# Designing a minibinder against the F61 strand of an acyl-CoA thioesterase

F61 is the residue to look at first on this target. It is a large aromatic side chain on a strand that also carries M56, D57, I59 and D60, with the charged R58 and R62 close by. Around that strand lie a loop containing N21, H22, H23, T25 and F27, a helix that begins with the small G28 and G29 and continues to L32, and a short stretch through A63 and P64. A binder therefore meets greasy, acidic and basic surface within a small area.

The target is an acyl-CoA thioesterase, an enzyme that splits acyl-CoA into a free acid and coenzyme A. The binder is a minibinder of 77 residues. Everything below, structures and binding outcomes alike, was computed; nothing was measured at the bench.

Target sequence: MIEPEQIVERRTEIVFPNDANHHGTLFGGKALAMMDIVAGIAAARAFRRTFVTASMDRIDFRAPIKVGEFAETIARIAKVGRTSVTLEVELWAENPANGERRLATVGTFVMVAVDKDGHPTPLR

Starting binder sequence: MEVREITKQEALDIFNNVAFVSADPVRLERTKKYPFSLTWKEDGERKAVAADKDGIREYSGEAAEELAAELEELDNE

Structure prediction before any mutation:
């Protein structure tokens, strides 16, 4: 799990019906998109470069997030390579009535720095 | 049968249907052999979808358990 001092980016959203299936649960694809956005912002802020997502190597969907809950995405930098930054990203569900939180989704996102032509470029 | 070929659209439909199952984790991952793999349980039974160089297949029963074991071995590489 990500410790508070490791967090380099966070974003909180409310899950709306349009983002959920007929059971009232956030679509997995929407969860991935939310996590990808935070990973991209984290990388861009840390290195002031343009990044693209190269891979989502392993994503574990551990619990559903329901319509009306708060979905908080947090990220930490796990590894810095020659052209890439690896972000560990956690998506947390929060019950707005009592503030209880549970870890809903965990994933690893590899962001690659690109030049104006879209080619990978060294971070250093 | 325990292994059947499916289309890309069928695989996407399966992913969007199972990515919110509440009781057991759903795992999406990629490895060198399987650029796409999705594993989960449905009513206690292992299920999977995986793509390789030969196509996209849906797995159930013992075949799904064997694929899940193979994916764990690939993760250790």
């Amino acid at each position: 799990m990500i410790e508070p001092e490791q967090i380099v980016e966070r974003r909180t959203e409310i899950v709306f019906p349009n983002d959920a299936n007929h059971h009232g649960t956030l679509f997995g694809g929407k969860a991935l998109a939310m996590m990808d956005i935070v990973a991209g912002i984290a990388a861009a802020r840390a290195f002031r470069r343009t990044f693209v997502t190269a891979s989502m190597d392993r994503i574990d969907f551990r619990a559903p997030i329901k319509v009306g809950e708060f979905a908080e995405t947090i990220a930490r930098i796990a590894k810095v390579g020659r052209t890439s930054v690896t972000l560990e990203v956690e998506l947390w569900a929060e019950n707005p009535a009592n503030g209880e939180r549970r870890l809903a989704t965990v994933g690893t996102f590899v962001m690659v720095a690109v030049d104006k032509d879209g080619h990978p470029t060294p971070l250093r | 049968m325990e292994v059947r070929e499916i289309t890309k659209q069928e695989a996407l439909d399966i992913f969007n249907n199972v990515a919110f199952v509440s009781a057991d984790p759903v795992r999406l991952e990629r490895t060198k052999k399987y650029p796409f793999s999705l594993t989960w349980k449905e009513d206690g039974e292992r299920k999977a979808v995986a793509a390789d160089k030969d196509g996209i297949r849906e797995y159930s029963g013992e075949a799904a358990e064997e694929l899940a074991a193979e994916l764990e071995e690939l993760d250790n590489e």

Each round changed the template, meaning the best design so far. The starting binder had no settled placement on the target, so the earliest comparisons have little structure behind them.

## Round 1: E to V at position 29

This swap replaced the acidic E29, on the binder's second strand, with the smaller, greasy V. Against the template, the variant was predicted to lose on affinity. Neither version settled into a reliable placement, so there are no contacts to explain the result. All that can be said is that a charge and some length were given up together. E29 stayed.

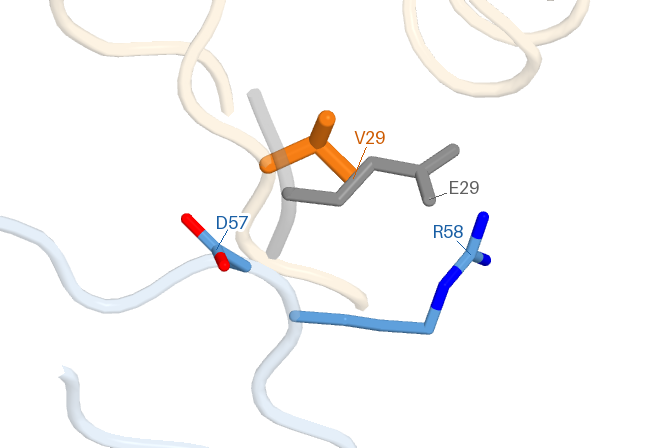
Close-up of E to V at position 29 near target D57 and R58, with the old side chain in gray, the new one in orange and the target's residues in blue. Throughout, dashed lines are the polar contacts of just the one model drawn; some don't hold up in repeat predictions, and the text doesn't count them.

## Round 2: R to Y at position 27

Here the binder's R27, also on the second strand, became Y, trading a positive charge for an aromatic ring. The variant was predicted to engage the target less strongly than the template did. Again no placement was settled before or after the swap, so the contacts cannot say why. The template kept R27.

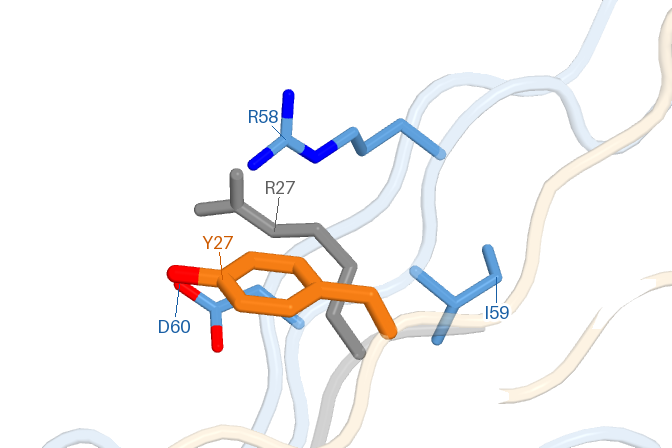
Close-up of R to Y at position 27 near target R58, I59 and D60.

## Round 3: L to M at position 28

The swap exchanged one greasy side chain for another in the middle of the binder's second strand. Following it, this binder was expected to bind the target more tightly, and M28 was carried forward. The original L28 had no dependable placement to compare with. M28 did have one: its side chain rested against target L32 and I59, while its backbone hydrogen-bonded with the backbone of I59. A flexible, greasy side chain plausibly suits those two greasy neighbors, though why it should beat leucine is not clear from the contacts.

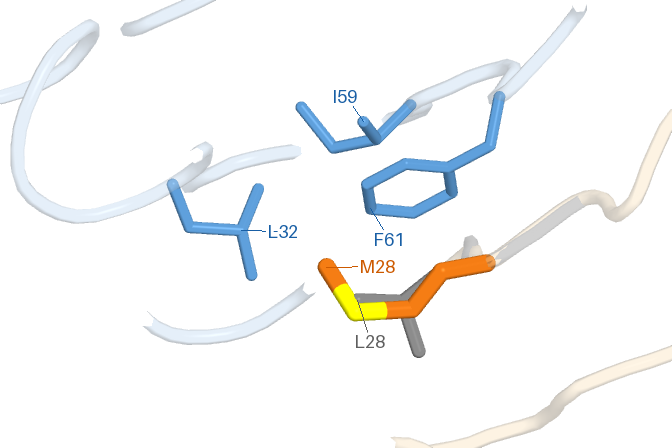
Close-up of L to M at position 28 beside target L32, I59 and F61.

## Round 4: A to K at position 19 and R to A at position 27

Two swaps came together, one in a binder loop and one on the second strand. Against the template, the double variant was predicted to lose on affinity by a wide margin. In the template, the binder's A19 touched target F61. Its R27 formed a salt bridge with D60 and lay along R58, despite the like charge there. With both changed, the placement was lost. Alanine cannot replace the charge that paired with D60, which may be part of the reason, but the two swaps were not separated. Neither was kept.

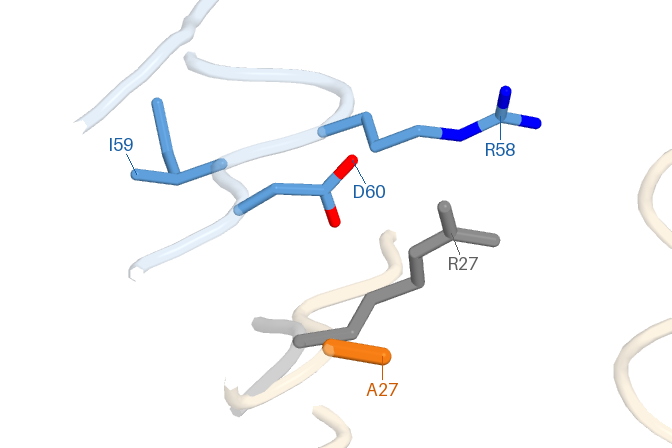
Close-up of R to A at position 27, the variant laid onto the earlier design's pose, with target R58, I59 and D60.

## Round 5: R to K at position 27 and R to S at position 30

This pair kept a positive charge at position 27 but removed one from the loop at position 30. The variant was predicted to engage the target far less strongly than the template did. Before the swaps, R27 paired with target D60, while R30 formed a salt bridge with D57, a backbone-to-backbone hydrogen bond with the same residue, and contact with S55. Afterwards no placement held. Since lysine is also positively charged, charge at position 27 cannot be the whole story; losing the charge that faced D57 may have contributed. Both arginines stayed.

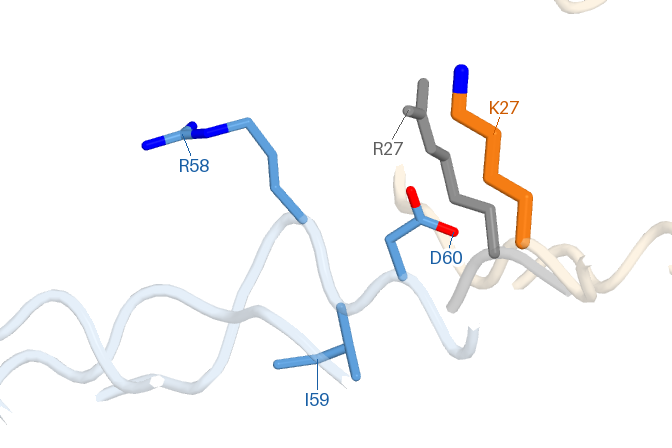
Close-up of R to K at position 27 with target R58, I59 and D60.

## Round 6: F to L at position 15 and F to Y at position 20

Two aromatic residues changed at once: F15, on the binder's first helix, and F20, in the loop that follows. Following these swaps, this binder was expected to bind the target more tightly, and both were carried forward. F15 had rested on target G28 and F61; L15 kept only F61. F20 had lain against G28, A31, F61, A63 and P64, whereas Y20 turned up beside H23 and T25. Elsewhere, the binder's V26 now met F61 and M28 reached M56, while D75 lost its salt bridge with R58. Tyrosine's polar hydroxyl may suit the more polar H23 and T25, but the gain belongs to the pair.

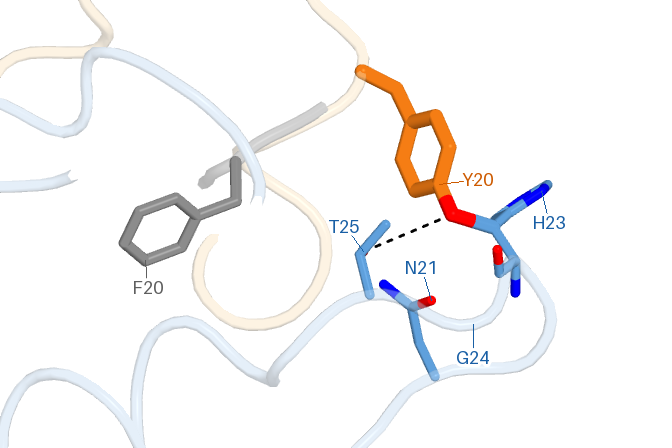
Close-up of F to Y at position 20, the old binder laid onto the new pose, with target N21, H23, G24 and T25.

## Round 7: N to D at position 17, A to L at position 19 and R to Y at position 27

Two loop swaps were joined by another try at tyrosine on the second strand. Against the template, this variant was predicted to lose on affinity, and heavily. The template's N17 hydrogen-bonded to target N21, A19 touched P64, and R27 held its salt bridge with D60. None of these could be placed with any assurance afterwards. Tyrosine carries no positive charge to offer D60, a likely cost, though the other two swaps may share the blame. None was kept.

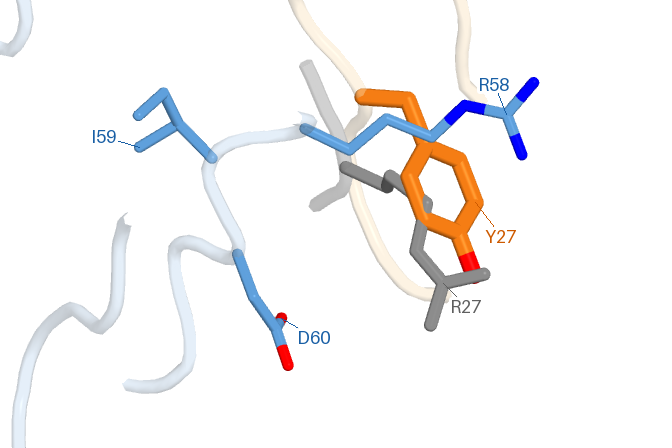
Close-up of R to Y at position 27 with target R58, I59 and D60.

## Round 8: E to L at position 29

Position 29 on the second strand came up again, this time with leucine replacing glutamate. The variant was predicted to engage the target more strongly than the template did, and L29 was carried forward. E29 had made only marginal contact with target D57 and R58; L29 lay firmly against R58. The binder's D75 regained its salt bridge with R58, L15 touched G28 and R30 rested on D57, while R27 no longer lay along R58. Losing the acid cannot be the full reason, because valine lost it too and fared worse, albeit on an earlier template. Leucine's greater size may be what counts.

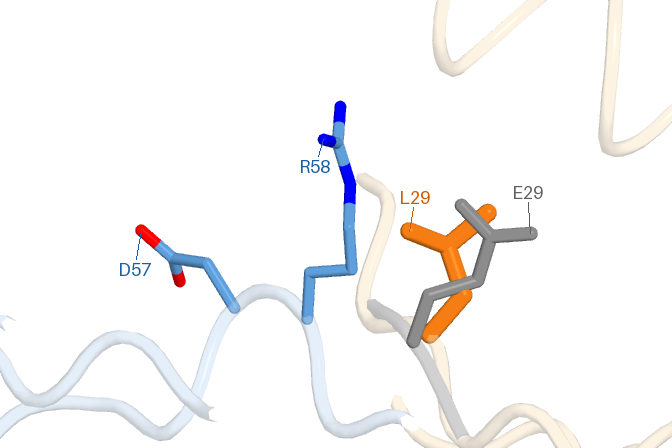
Close-up of E to L at position 29 with target D57 and R58.

## Round 9: E to K at position 2 and V to L at position 18

One swap reversed a charge on the binder's first strand; the other lengthened a greasy loop residue. Following both, this binder was expected to bind the target more tightly, and both were carried forward. Position 2 had no lasting contact with the target before or after. V18 had none either, but L18 reached target F61. Nearby, the binder's L15 gained a backbone-to-backbone hydrogen bond with G28 and contact with G29. The larger greasy side chain meeting F61 is the likelier source of the gain, though the swaps were not tested apart.

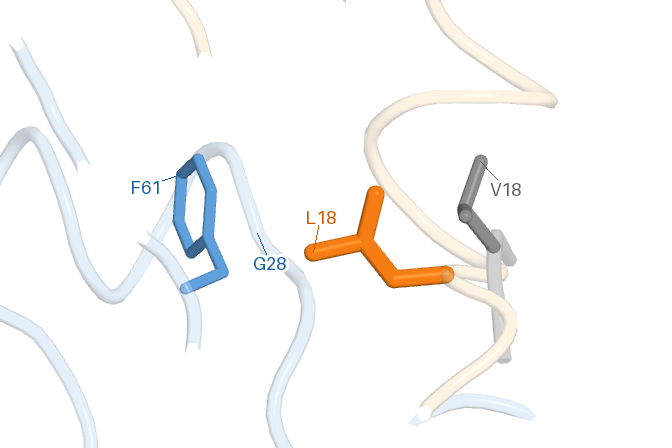
Close-up of V to L at position 18 with target G28 and F61.

## Round 10: V to Y at position 21

A single swap put a large aromatic side chain in place of a modest greasy one in the binder's loop. Against the template, the variant was predicted to lose on affinity by a wide margin. V21 had only grazed target R62, and Y21 had no reliable placement. So little contact was at stake that its loss cannot explain the size of the drop. Tyrosine may simply be too big here. V21 stayed.

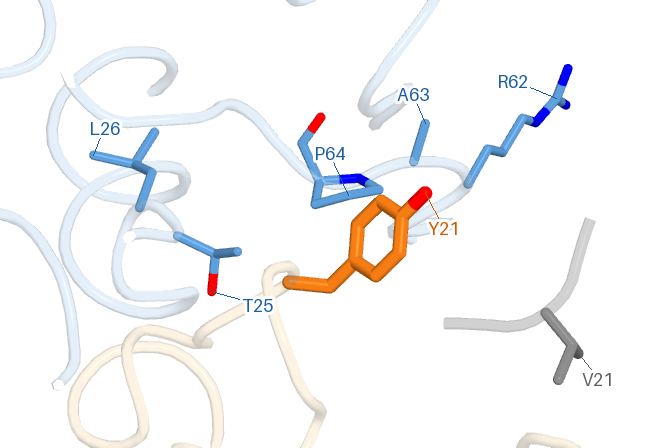
Close-up of V to Y at position 21, the variant laid onto the earlier design's pose, with target T25, L26, R62, A63 and P64.

## Round 11: Y to L at position 20, R to W at position 27 and L to M at position 38

These three swaps touched the binder's loop, its second strand and its third strand. The variant was predicted to engage the target far less strongly than the template did. Y20 had lain against target F61, R62, A63 and P64, and R27 had paired with D60; L38 had no lasting contact. None of the replacements could be placed reliably. Leucine lacks tyrosine's ring and hydroxyl, and tryptophan lacks arginine's charge, so either loss could have hurt. The template went on unchanged.

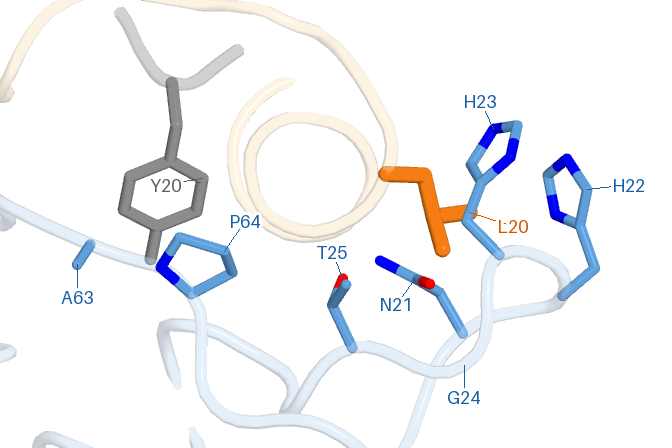
Close-up of Y to L at position 20, the variant laid onto the earlier design's pose, with target N21, H22, H23, G24, T25, A63 and P64.

## Round 12: I to V at position 56

This swap trimmed a greasy residue slightly on the binder's fifth strand. Following it, this binder was expected to bind the target about as tightly as the template. Neither I56 nor V56 had lasting contact with the target, which fits a small change away from the interface. I56 remained in the template.

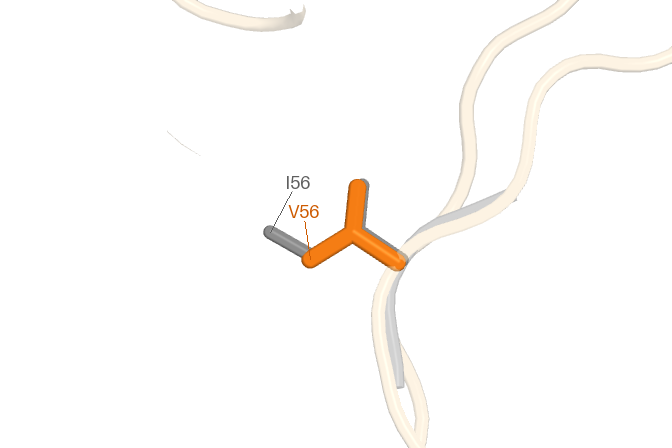
Close-up of I to V at position 56, where no target residue is close enough to be drawn.

## Round 13: L to P at position 18

Leucine, recently brought into the loop at position 18, gave way to proline. Against the template, the variant was predicted to lose on affinity. L18 had rested on target F61, while P18 only brushed F61 and G28. The binder's L15 also lost its contact with G28, and R30 gave up its salt bridge with D57. Proline's smaller side chain probably covers F61 less well. L18 stayed.

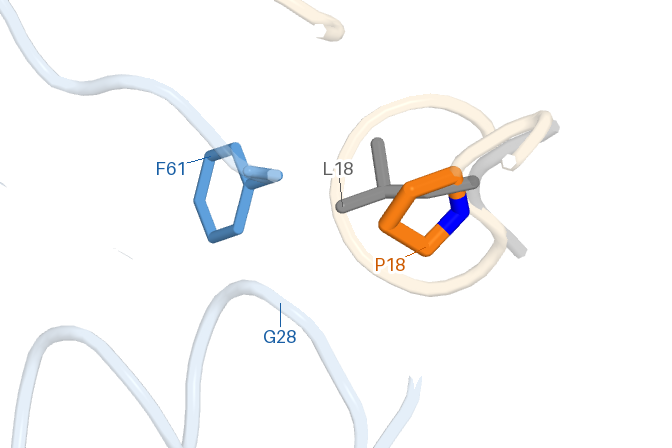
Close-up of L to P at position 18 with target G28 and F61.

## Round 14: A to P at position 19, K to Y at position 47 and L to I at position 67

The three swaps sat in the binder's loop, fourth strand and second helix. The variant was predicted to engage the target more strongly than the template did, and all three were carried forward. None of these positions had lasting contact with the target, before or after. Changes appeared elsewhere: the binder's Y20 touched T25, M28 added a backbone-to-backbone hydrogen bond with R58, and R30 lost its salt bridge with D57 but kept a backbone hydrogen bond to it. The contacts do not show which swap helped, or how.

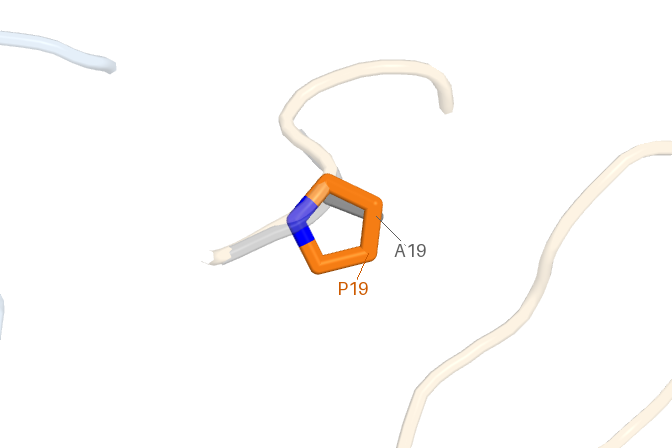
Close-up of A to P at position 19, where no target residue is close enough to be drawn.

## Round 15: D to E at position 24, R to S at position 30 and I to V at position 56

Two loop swaps were combined with the fifth-strand swap from round 12. Following all three, this binder was expected to bind the target more tightly, and all were carried forward. Positions 24 and 56 had no lasting target contact in either version. R30 had lain against target S55 and D57; S30 gave up that contact but kept the backbone hydrogen bond to D57. That bond comes from the binder's backbone, which may be why a short side chain was tolerated. The gain itself has no clear owner, though position 56 made little difference when tested alone.

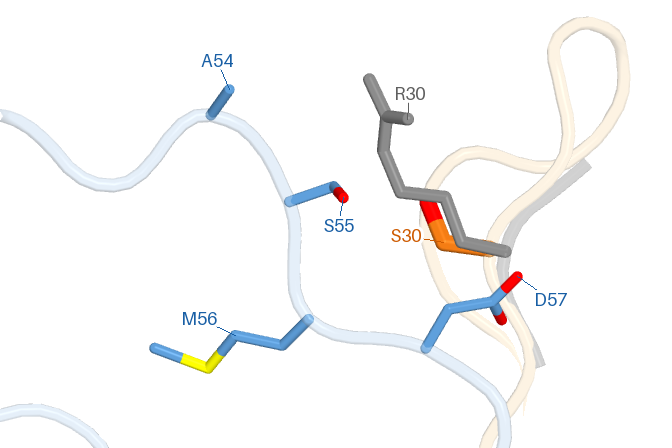
Close-up of R to S at position 30 with target A54, S55, M56 and D57.

## Round 16: L to F at position 15 and Y to F at position 20

Phenylalanine returned to both positions changed in round 6. Against the template, this variant was predicted to lose on affinity by a wide margin. F15 still touched target G28, G29, L32 and F61, but the backbone hydrogen bond with G28 was gone. F20 kept F61, A63 and P64 and lost T25 and R62. The binder's N16 also lost its side-chain hydrogen bond to the backbone of G28. Losing tyrosine's polar hydroxyl near T25 may have mattered, but the two swaps cannot be told apart. L15 and Y20 stayed.

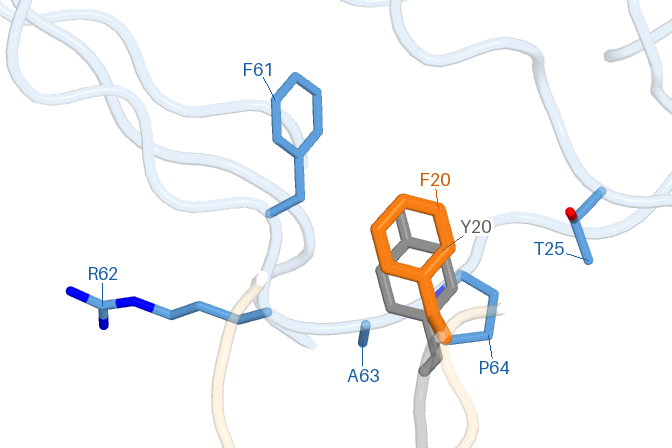
Close-up of Y to F at position 20 with target T25, F61, R62, A63 and P64.

## Round 17: P to E at position 25

This swap put an acidic side chain where the binder's loop had a compact proline. The variant was predicted to engage the target far less strongly than the template did. P25 had rested against target D60 and R62, while E25 had no lasting contact. The binder's L15 also lost its backbone hydrogen bond with G28, and N17 its hydrogen bond to N21. A negative charge is a poor match for nearby D60, a plausible part of the cost. P25 stayed.

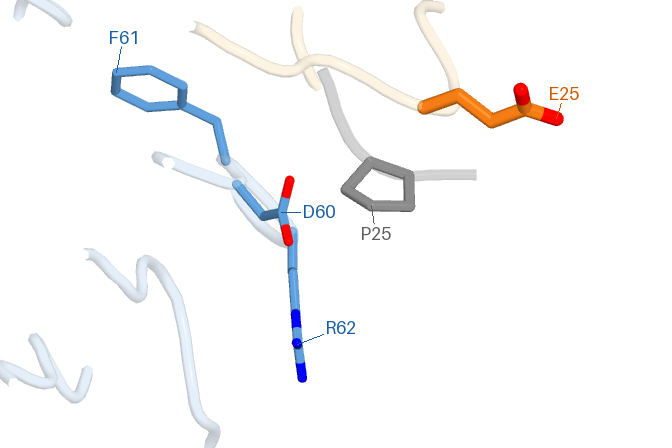
Close-up of P to E at position 25 with target D60, F61 and R62.

## The best design

The best design overall was the one from round 15, predicted to bind far better than the starting binder.

Final binder sequence: MKVREITKQEALDILNNLPYVSAEPVRMLSTKKYPFSLTWKEDGERYAVAADKDGVREYSGEAAEEIAAELEELDNE

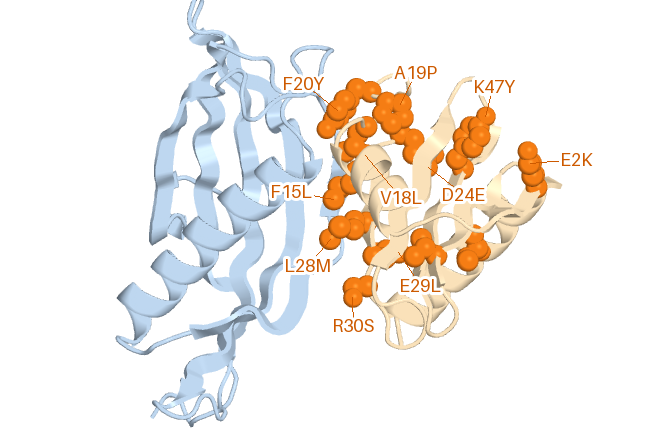
The whole final complex, with the target in pale blue, the binder in pale orange, and the side chains that differ from the start as orange spheres.

## What this target wants from a binder

The predictions favor a greasy, well-fitted cover over target F61. In the final model, the binder's L15, L18, Y20 and V26 all meet it. At position 18, leucine is favored: proline did worse alone, and the gain over valine came alongside another swap. Leucine at 15 and tyrosine at 20 are favored as a pair, since they rose together and fell together when phenylalanine returned.

On the second strand, position 27 calls for arginine, which pairs with target D60. Tyrosine did worse alone, and alanine, lysine and tryptophan all did worse in company, so positive charge alone may not be enough. Position 28 favors methionine, lying against L32, M56 and I59, with its backbone bonded to R58 and I59. Position 29 favors leucine against R58, over both glutamate and the shorter valine.

In the loops, position 25 is best left as proline beside D60 and R62, without an acid, and position 21 is best kept to a modest valine rather than a bulky tyrosine. Position 30 seems to need its backbone bond to D57 more than a long side chain, though serine was accepted only alongside other swaps. N16 and N17 are worth preserving for their hydrogen bonds around N21, G28 and G29; the one change tried there, aspartate at 17, came within a losing trio.

Finally, some gains came with swaps that never touched the target. Those at positions 19, 47 and 67 are worth keeping as a set, but they offer no contact rule to carry to another design.